# Designing a nanobody against an M48 family metallopeptidase

The target is an M48 family metallopeptidase from Streptomycetaceae, possibly a single domain of it.

Target sequence: MALAGGRLRLRRDRGSSAAGELVAWYAERGRQWLPRRVGPWAERLASPPVDLVVRPLGYRWGSCSDRGALNIHWAVMQLPAALVDYVLVHELAHLREPNHSPAFWRLVGRVLPDYESRRARLDEWGARVWLPGEAGSADGAAGG

Starting nanobody, numbered sequentially along the chain: EVQLVESGGGLVQAGGSLRLSCVASGIDELTLLMAWYRQPPGNERDWVATIFGDITFYADSVKGRFTVSRDNAKNTLYLQMNSLEPEDTATYYCWDQVLGIWGQGTLVTVSS

Predicted complex (target, then binder):
Amino acid sequence: MALAGGRLRLRRDRGSSAAGELVAWYAERGRQWLPRRVGPWAERLASPPVDLVVRPLGYRWGSCSDRGALNIHWAVMQLPAALVDYVLVHELAHLREPNHSPAFWRLVGRVLPDYESRRARLDEWGARVWLPGEAGSADGAAGG
Amino acid sequence: EVQLVESGGGLVQAGGSLRLSCVASGIDELTLLMAWYRQPPGNERDWVATIFGDITFYADSVKGRFTVSRDNAKNTLYLQMNSLEPEDTATYYCWDQVLGIWGQGTLVTVSS
């Protein structure tokens, strides 16, 4: 889906293909932008991933596979860049520290000294991003 | 209070240049999907440019003359306007697509 009229049209979909097209649009831009963003972080962490995959990821912003691929939720493309960077660094750190141990957080903090602030902000953003939902449920009562 | 604040507008002669800025006030940070719009006197608000991460899109009327960019360290969106024409006279607005908020606008007047 192209950016029609210079404005991305966001409205409540009732499960139509329009929502799927918008998701595909976010995902495609993510596949274009995120690899360039992750490279410098991977170098600083000495933590090269095997691959970066942009896809739906349920309630998670990202994950790190057993093979060393990063999975990144397409919805990160709705975030400020600093929060995207936190997601990328978080998942890259899992290539070296699989658990959220003190060693994991020392690794994250080495490259992002303000990671606690970014994590707190990211927690707030879960309610702000658009995700496709079931049209016509409680949303049918919202006038606006 | 959450606002986007534009600056850099003013009076300029045709052929001149201006750089507009947009900063967030009272919010965490500009999101990846930002745009510039303009409203000529007595007309509707028209799309000018969009930036998504570092990927840019332009209205045909401004391609080659205007450049949208961002500085994430300064949390600032820019619009560099070159080779200005009287038809570029408008109030210019930045817009954060994800948050659905507009700036207050900054007036650009291009004299012939």

Every structure and binding outcome here comes from a computed prediction, not from a measurement.

## The CDR1 loop

Q: Is L30M, in the binder's CDR1, a predicted upgrade on the starting design?

A: Yes, a large predicted upgrade, and it becomes the baseline. L30 only grazes the target's P80, and M30 does the same. Elsewhere, the binder's Q97 loses contact with the target's L8. These contacts do not explain the gain. Methionine is unbranched and more flexible than leucine, so it may suit the loop's own shape better.

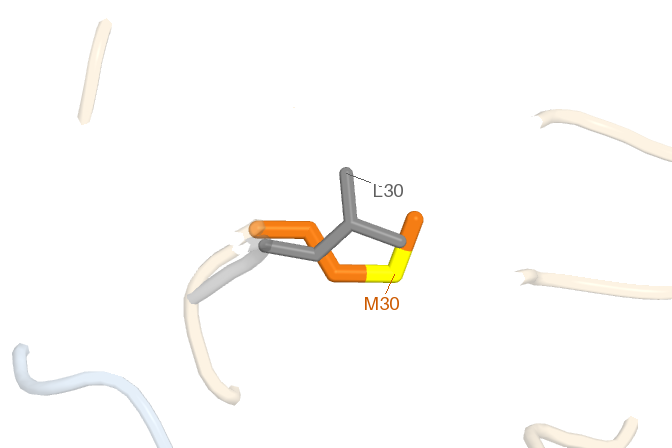
L30M has no target residue near enough to draw; close-ups show the old side chain in gray, the new one in orange and target residues in blue. Dashes in these pictures mark polar contacts in a single prediction; the text counts only contacts that most of the models share.

Q: Does D28T, also in CDR1, favour or disfavour binding in the model?

A: It disfavours predicted binding, so D28 stays. The aspartate forms a salt bridge with the target's R128, although it also lies near the target's like-charged E124. Threonine removes that repulsion, rests against the target's W125 and hydrogen bonds to R128. The result suggests that the charge pairing is worth more than these benefits together.

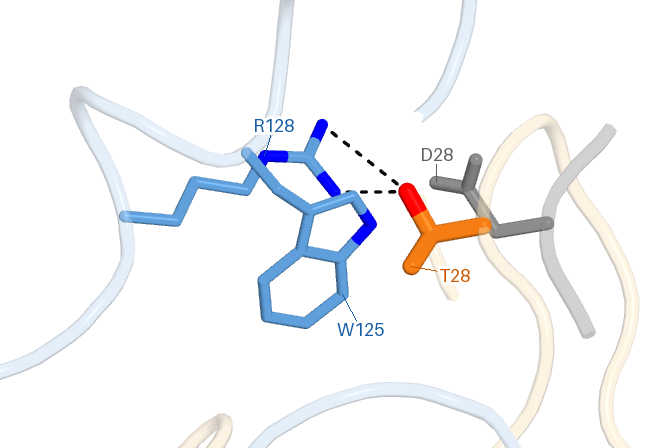
D28T is shown with the target's W125 and R128.

## CDR2 and the end of CDR1

Q: Is predicted binding better after T50F, at the start of CDR2, or not?

A: Not better. It is predicted to be far worse, and the baseline stands. T50 lightly brushes the target's L3 and G6, whereas the F50 variant cannot be placed reliably on the target. A light contact can look like room to grow, but a rigid phenyl ring probably needs more space than this spot offers.

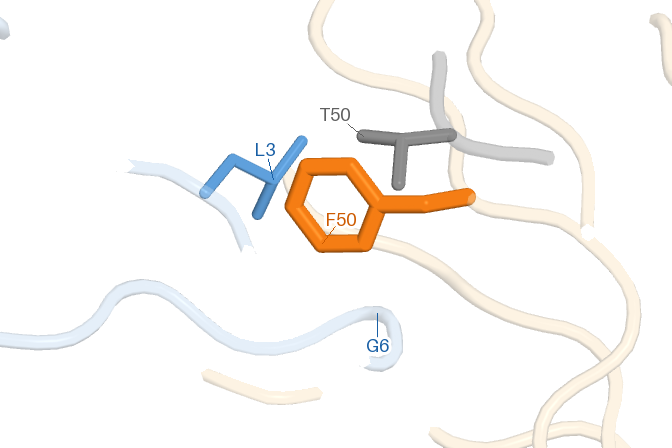
T50F is shown with the target's L3 and G6.

Q: Say we engineer L33V into the binder's CDR1. Gain, loss, or no real change in predicted binding?

A: A predicted loss, so we keep L33. Both leucine and valine lie against the target's W25, but the surroundings shift. The binder's I27 picks up the target's W125, and its W47 lets go of the target's G5. The binder's D28 also moves away from the target's E124 and trades R128 for R121 as its salt bridge partner. Perhaps the shorter valine fills the space by W25 less well and the loop resettles around it.

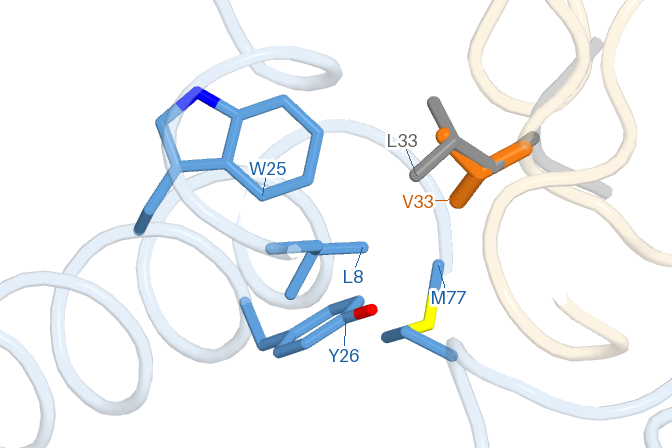
L33V is shown with the target's L8, W25, Y26 and M77.

Q: Is G53D, in CDR2, an upgrade according to the prediction?

A: No, a large predicted downgrade, and G53 is retained. The glycine makes only glancing contact with the target's W33, and with aspartate the model finds no dependable binding arrangement. Glycine has no side chain and allows backbone angles that other residues find costly. Either property could matter here.

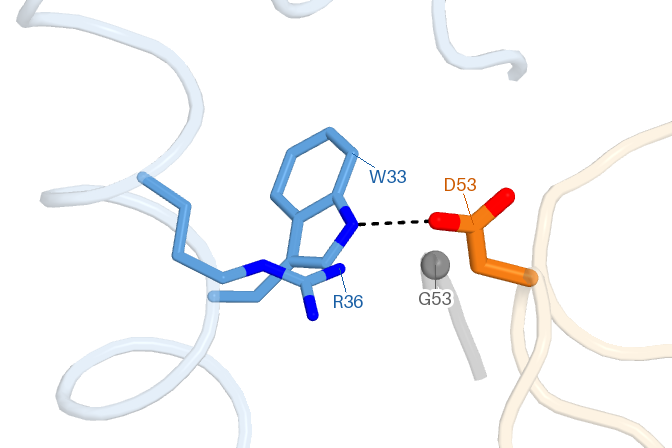
G53D is shown with the target's W33 and R36.

## The loops around the target's W33 and P80

Q: Does L32A, in CDR1, favour or disfavour modelled binding?

A: It strongly disfavours modelled binding and is dropped. The binder's L32 nestles among the target's W33, M77 and A81, while its backbone hydrogen bonds to the backbone of the target's L79. The alanine variant has no trustworthy placement. Alanine could in principle make the same backbone bond, so the likely problem is the hydrophobic space left unfilled.

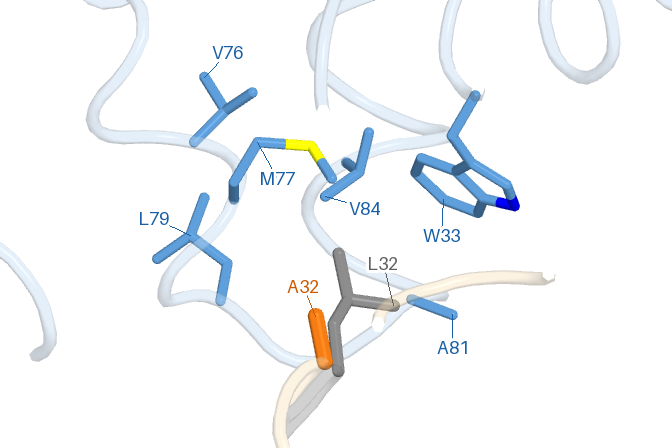
L32A, overlaid on the earlier design's pose, is shown with the target's W33, V76, M77, L79, A81 and V84.

Q: Is predicted binding better after L32F, or not?

A: No, it is predicted to be much worse, and leucine stays. Phenylalanine keeps the hydrophobic character that suits the target's W33, M77 and A81, yet the model again cannot settle on a complex. With both a smaller and a larger residue faring badly, this pocket appears to select for size and shape as well as oiliness.

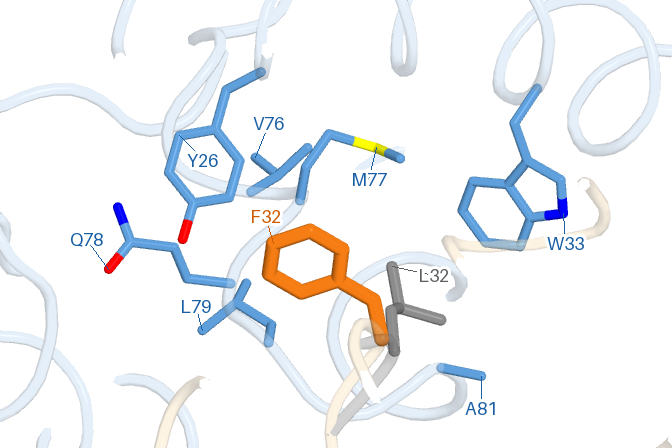
L32F, overlaid on the earlier design's pose, is shown with the target's Y26, W33, M77, A81 and nearby residues.

Q: Say we put E29A into CDR1. Is the prediction a gain, a loss, or no real change?

A: A large predicted loss, leaving the baseline as it is. The binder's E29 leans on the target's P80 and forms a salt bridge with its R121. With alanine, no convincing complex emerges. Glutamate offers both a carbon stalk for packing and a charged tip, and this step cannot tell us which is missed more.

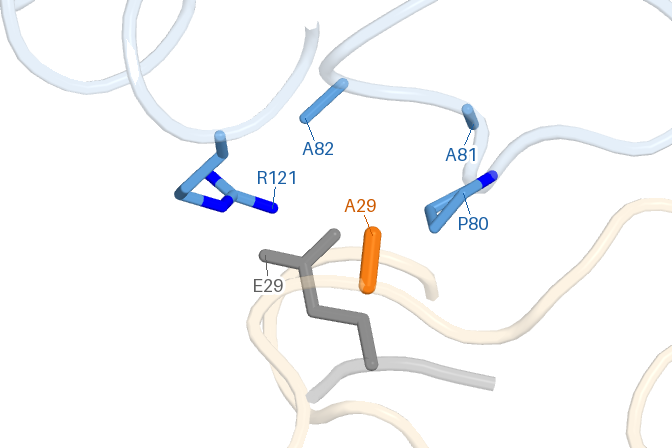
E29A, overlaid on the earlier design's pose, is shown with the target's P80, A81, A82 and R121.

Q: Is L33Y, at the end of CDR1, a computed upgrade?

A: No, a severe computed downgrade, so L33 remains. Leucine sits against the target's W25, but the tyrosine variant's position on the target is uncertain. Two aromatic rings can pair well, provided there is room. Taken with L33V, this suggests a space suited to leucine, which valine underfills and tyrosine crowds.

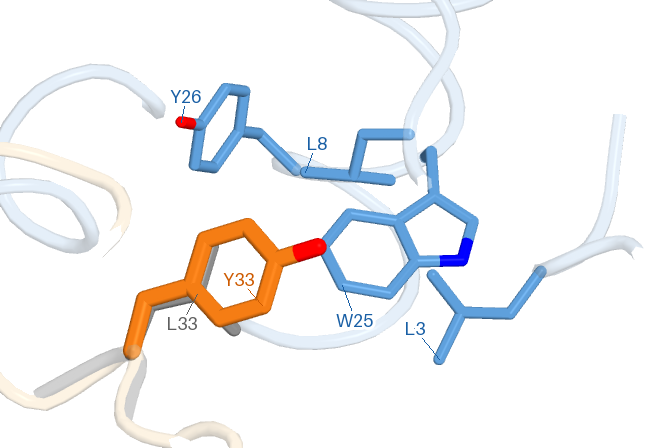
L33Y, overlaid on the earlier design's pose, is shown with the target's L3, L8, W25 and Y26.

Q: Does G53Y, in CDR2, favour or disfavour binding as predicted?

A: It heavily disfavours predicted binding, and we stay with glycine. The faint contact between G53 and the target's W33 gives way to a complex the model cannot resolve with confidence. A small acid and a large aromatic have the same effect here, which points to a lack of space or a need for glycine's backbone freedom.

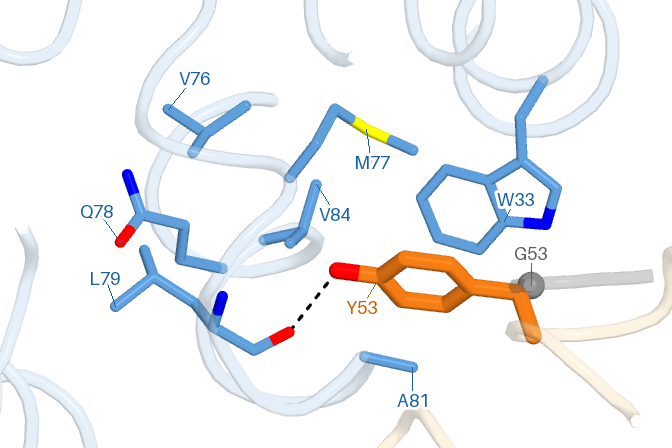
G53Y is shown with the target's W33, M77, L79, A81 and nearby residues.

## CDR2 along the target's helix from W25 to R36

Q: Is modelled binding better after F52L, in CDR2, or not?

A: Better, yes, in the model, and F52L joins L30M in the baseline. The binder's F52 lies against the target's W25, Y26, R29 and M77. Leucine keeps W25, R29 and M77 but gives up Y26, while the binder's F57 comes into contact with W25. A smaller, more adaptable hydrophobic side chain may let CDR2 sit more comfortably against the helix.

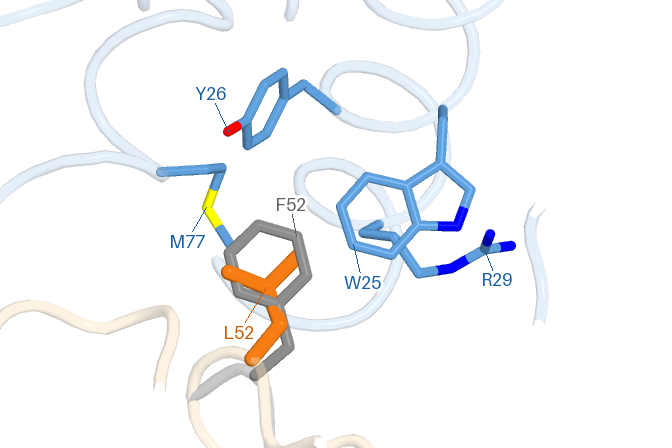
F52L is shown with the target's W25, Y26, R29 and M77.

Q: Say we engineer F57D into CDR2. Gain, loss, or no real change in computed binding?

A: A computed gain, so the baseline is now L30M/F52L/F57D. The binder's F57 rests on the target's W25, while D57 has no consistent partner at this step. However, the binder's L33 now registers contact with W25, and its L52 reaches the target's Y26. Removing the ring may let those leucines settle in, and a negative charge may suit the neighbourhood of the target's R29.

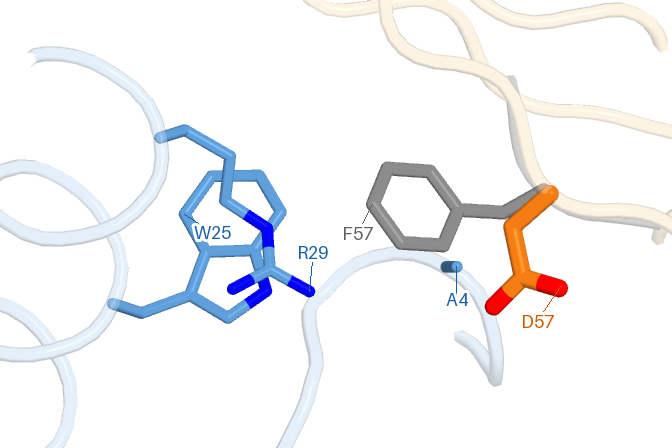
F57D is shown with the target's A4, W25 and R29.

Q: Is D54N, in the same loop, a predicted upgrade?

A: No, a predicted downgrade, and D54 is kept. The aspartate lies against the target's W33 and forms a salt bridge with its R36, whereas asparagine only skims both. The binder's L52 also loses the target's Y26, and its framework residue N72 loses A81. In CDR1, D28 switches from the target's R128 to R121, and E29 gains contact with A81, including a hydrogen bond to its backbone. Asparagine is nearly the same shape as aspartate, so the missing charge is the likeliest cause.

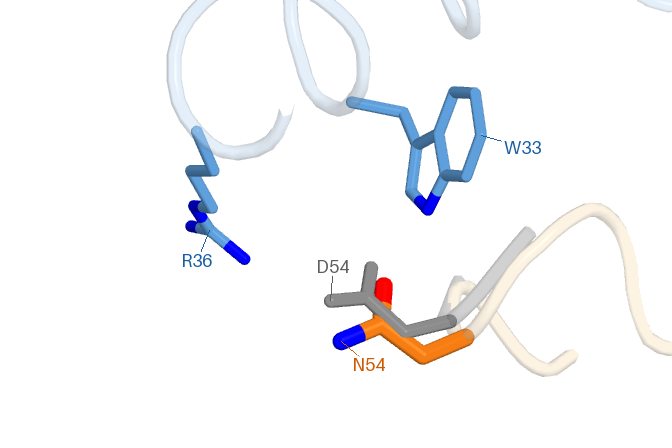
D54N is shown with the target's W33 and R36.

## Contacts from CDR1 and CDR3

Q: Does T31D, in CDR1, favour or disfavour predicted binding?

A: It sharply disfavours predicted binding and is not carried forward. The binder's T31 touches the target's P80 and W125, and aspartate keeps only W125. The binder's E29 gains a hydrogen bond to the backbone of the target's A82, but its D28, L52 and D54 lose R128, Y26 and W33 respectively. A carboxylate is probably a poor match for this largely nonpolar spot, particularly in a loop already carrying D28 and E29.

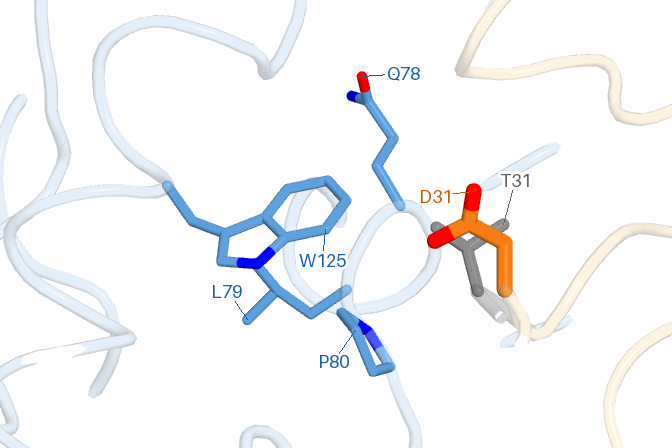
T31D is shown with the target's Q78, L79, P80 and W125.

Q: Is computed binding better after Q97P, in CDR3, or not?

A: Yes, it is computed to be better, and Q97P enters the baseline. The binder's Q97 touches the target's L3, while proline makes no lasting target contact. The binder's D28 moves from the target's R128 to R121, and its E29 gains contact with A81 and a hydrogen bond to that backbone. Its L52 and D54 lose Y26 and W33. Each of these shifts also occurs in a step that fares worse, so they do not explain the gain. Proline may help by stiffening the short CDR3 loop.

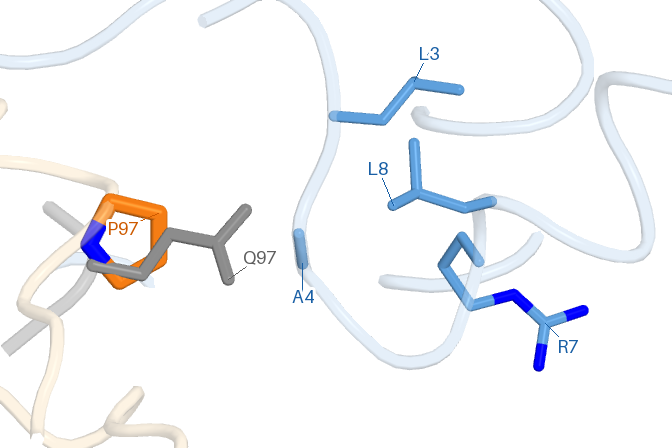
Q97P is shown with the target's L3, A4, R7 and L8.

## What this target wants from a binder

The best design overall carries L30M/F52L/F57D/Q97P and is predicted to bind far better than the starting nanobody.

Final sequence: EVQLVESGGGLVQAGGSLRLSCVASGIDEMTLLMAWYRQPPGNERDWVATILGDITDYADSVKGRFTVSRDNAKNTLYLQMNSLEPEDTATYYCWDPVLGIWGQGTLVTVSS

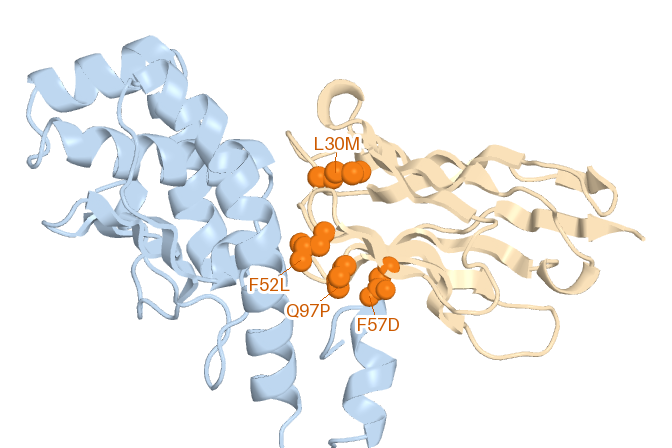
The whole final complex is shown with the target in pale blue, the binder in pale orange and the side chains that differ from the start as orange spheres.

The predictions favour a hydrophobic centre built from medium-sized side chains. In the confidently modelled final complex, the binder's L32 fits among the target's W33, M77 and A81 and keeps its backbone hydrogen bond to L79. Its L33 covers the target's W25 and Y26, and its L52 meets W25, R29 and M77. At each of these positions, leucine does better than the aromatic alternative tested.

Around that centre, the predictions favour acidic residues facing the target's arginines. The binder's D28 pairs with R121, D54 with R36 and, in the final model, D57 with R29. Glutamate is preferred to alanine at binder position 29, where it ends up against the target's P80 and hydrogen bonded to the backbone of A81 and A82. Acid does not suit every position, though: the neutral T31 is preferred beside the target's W125.

The models also favour M30 and P97, possibly for their effect on loop shape. Other contacts go untested: the binder's I27 and L99 with the target's W125, V98 with Q78, I55 with R29 and Q32, and the framework's Y37 and W47 near G5.

The predictions argue against shrinking or enlarging the binder's L32 and L33, putting a bulky ring at position 50, adding a side chain at G53, placing an acid at position 31, and removing the charge from D28, E29 or D54.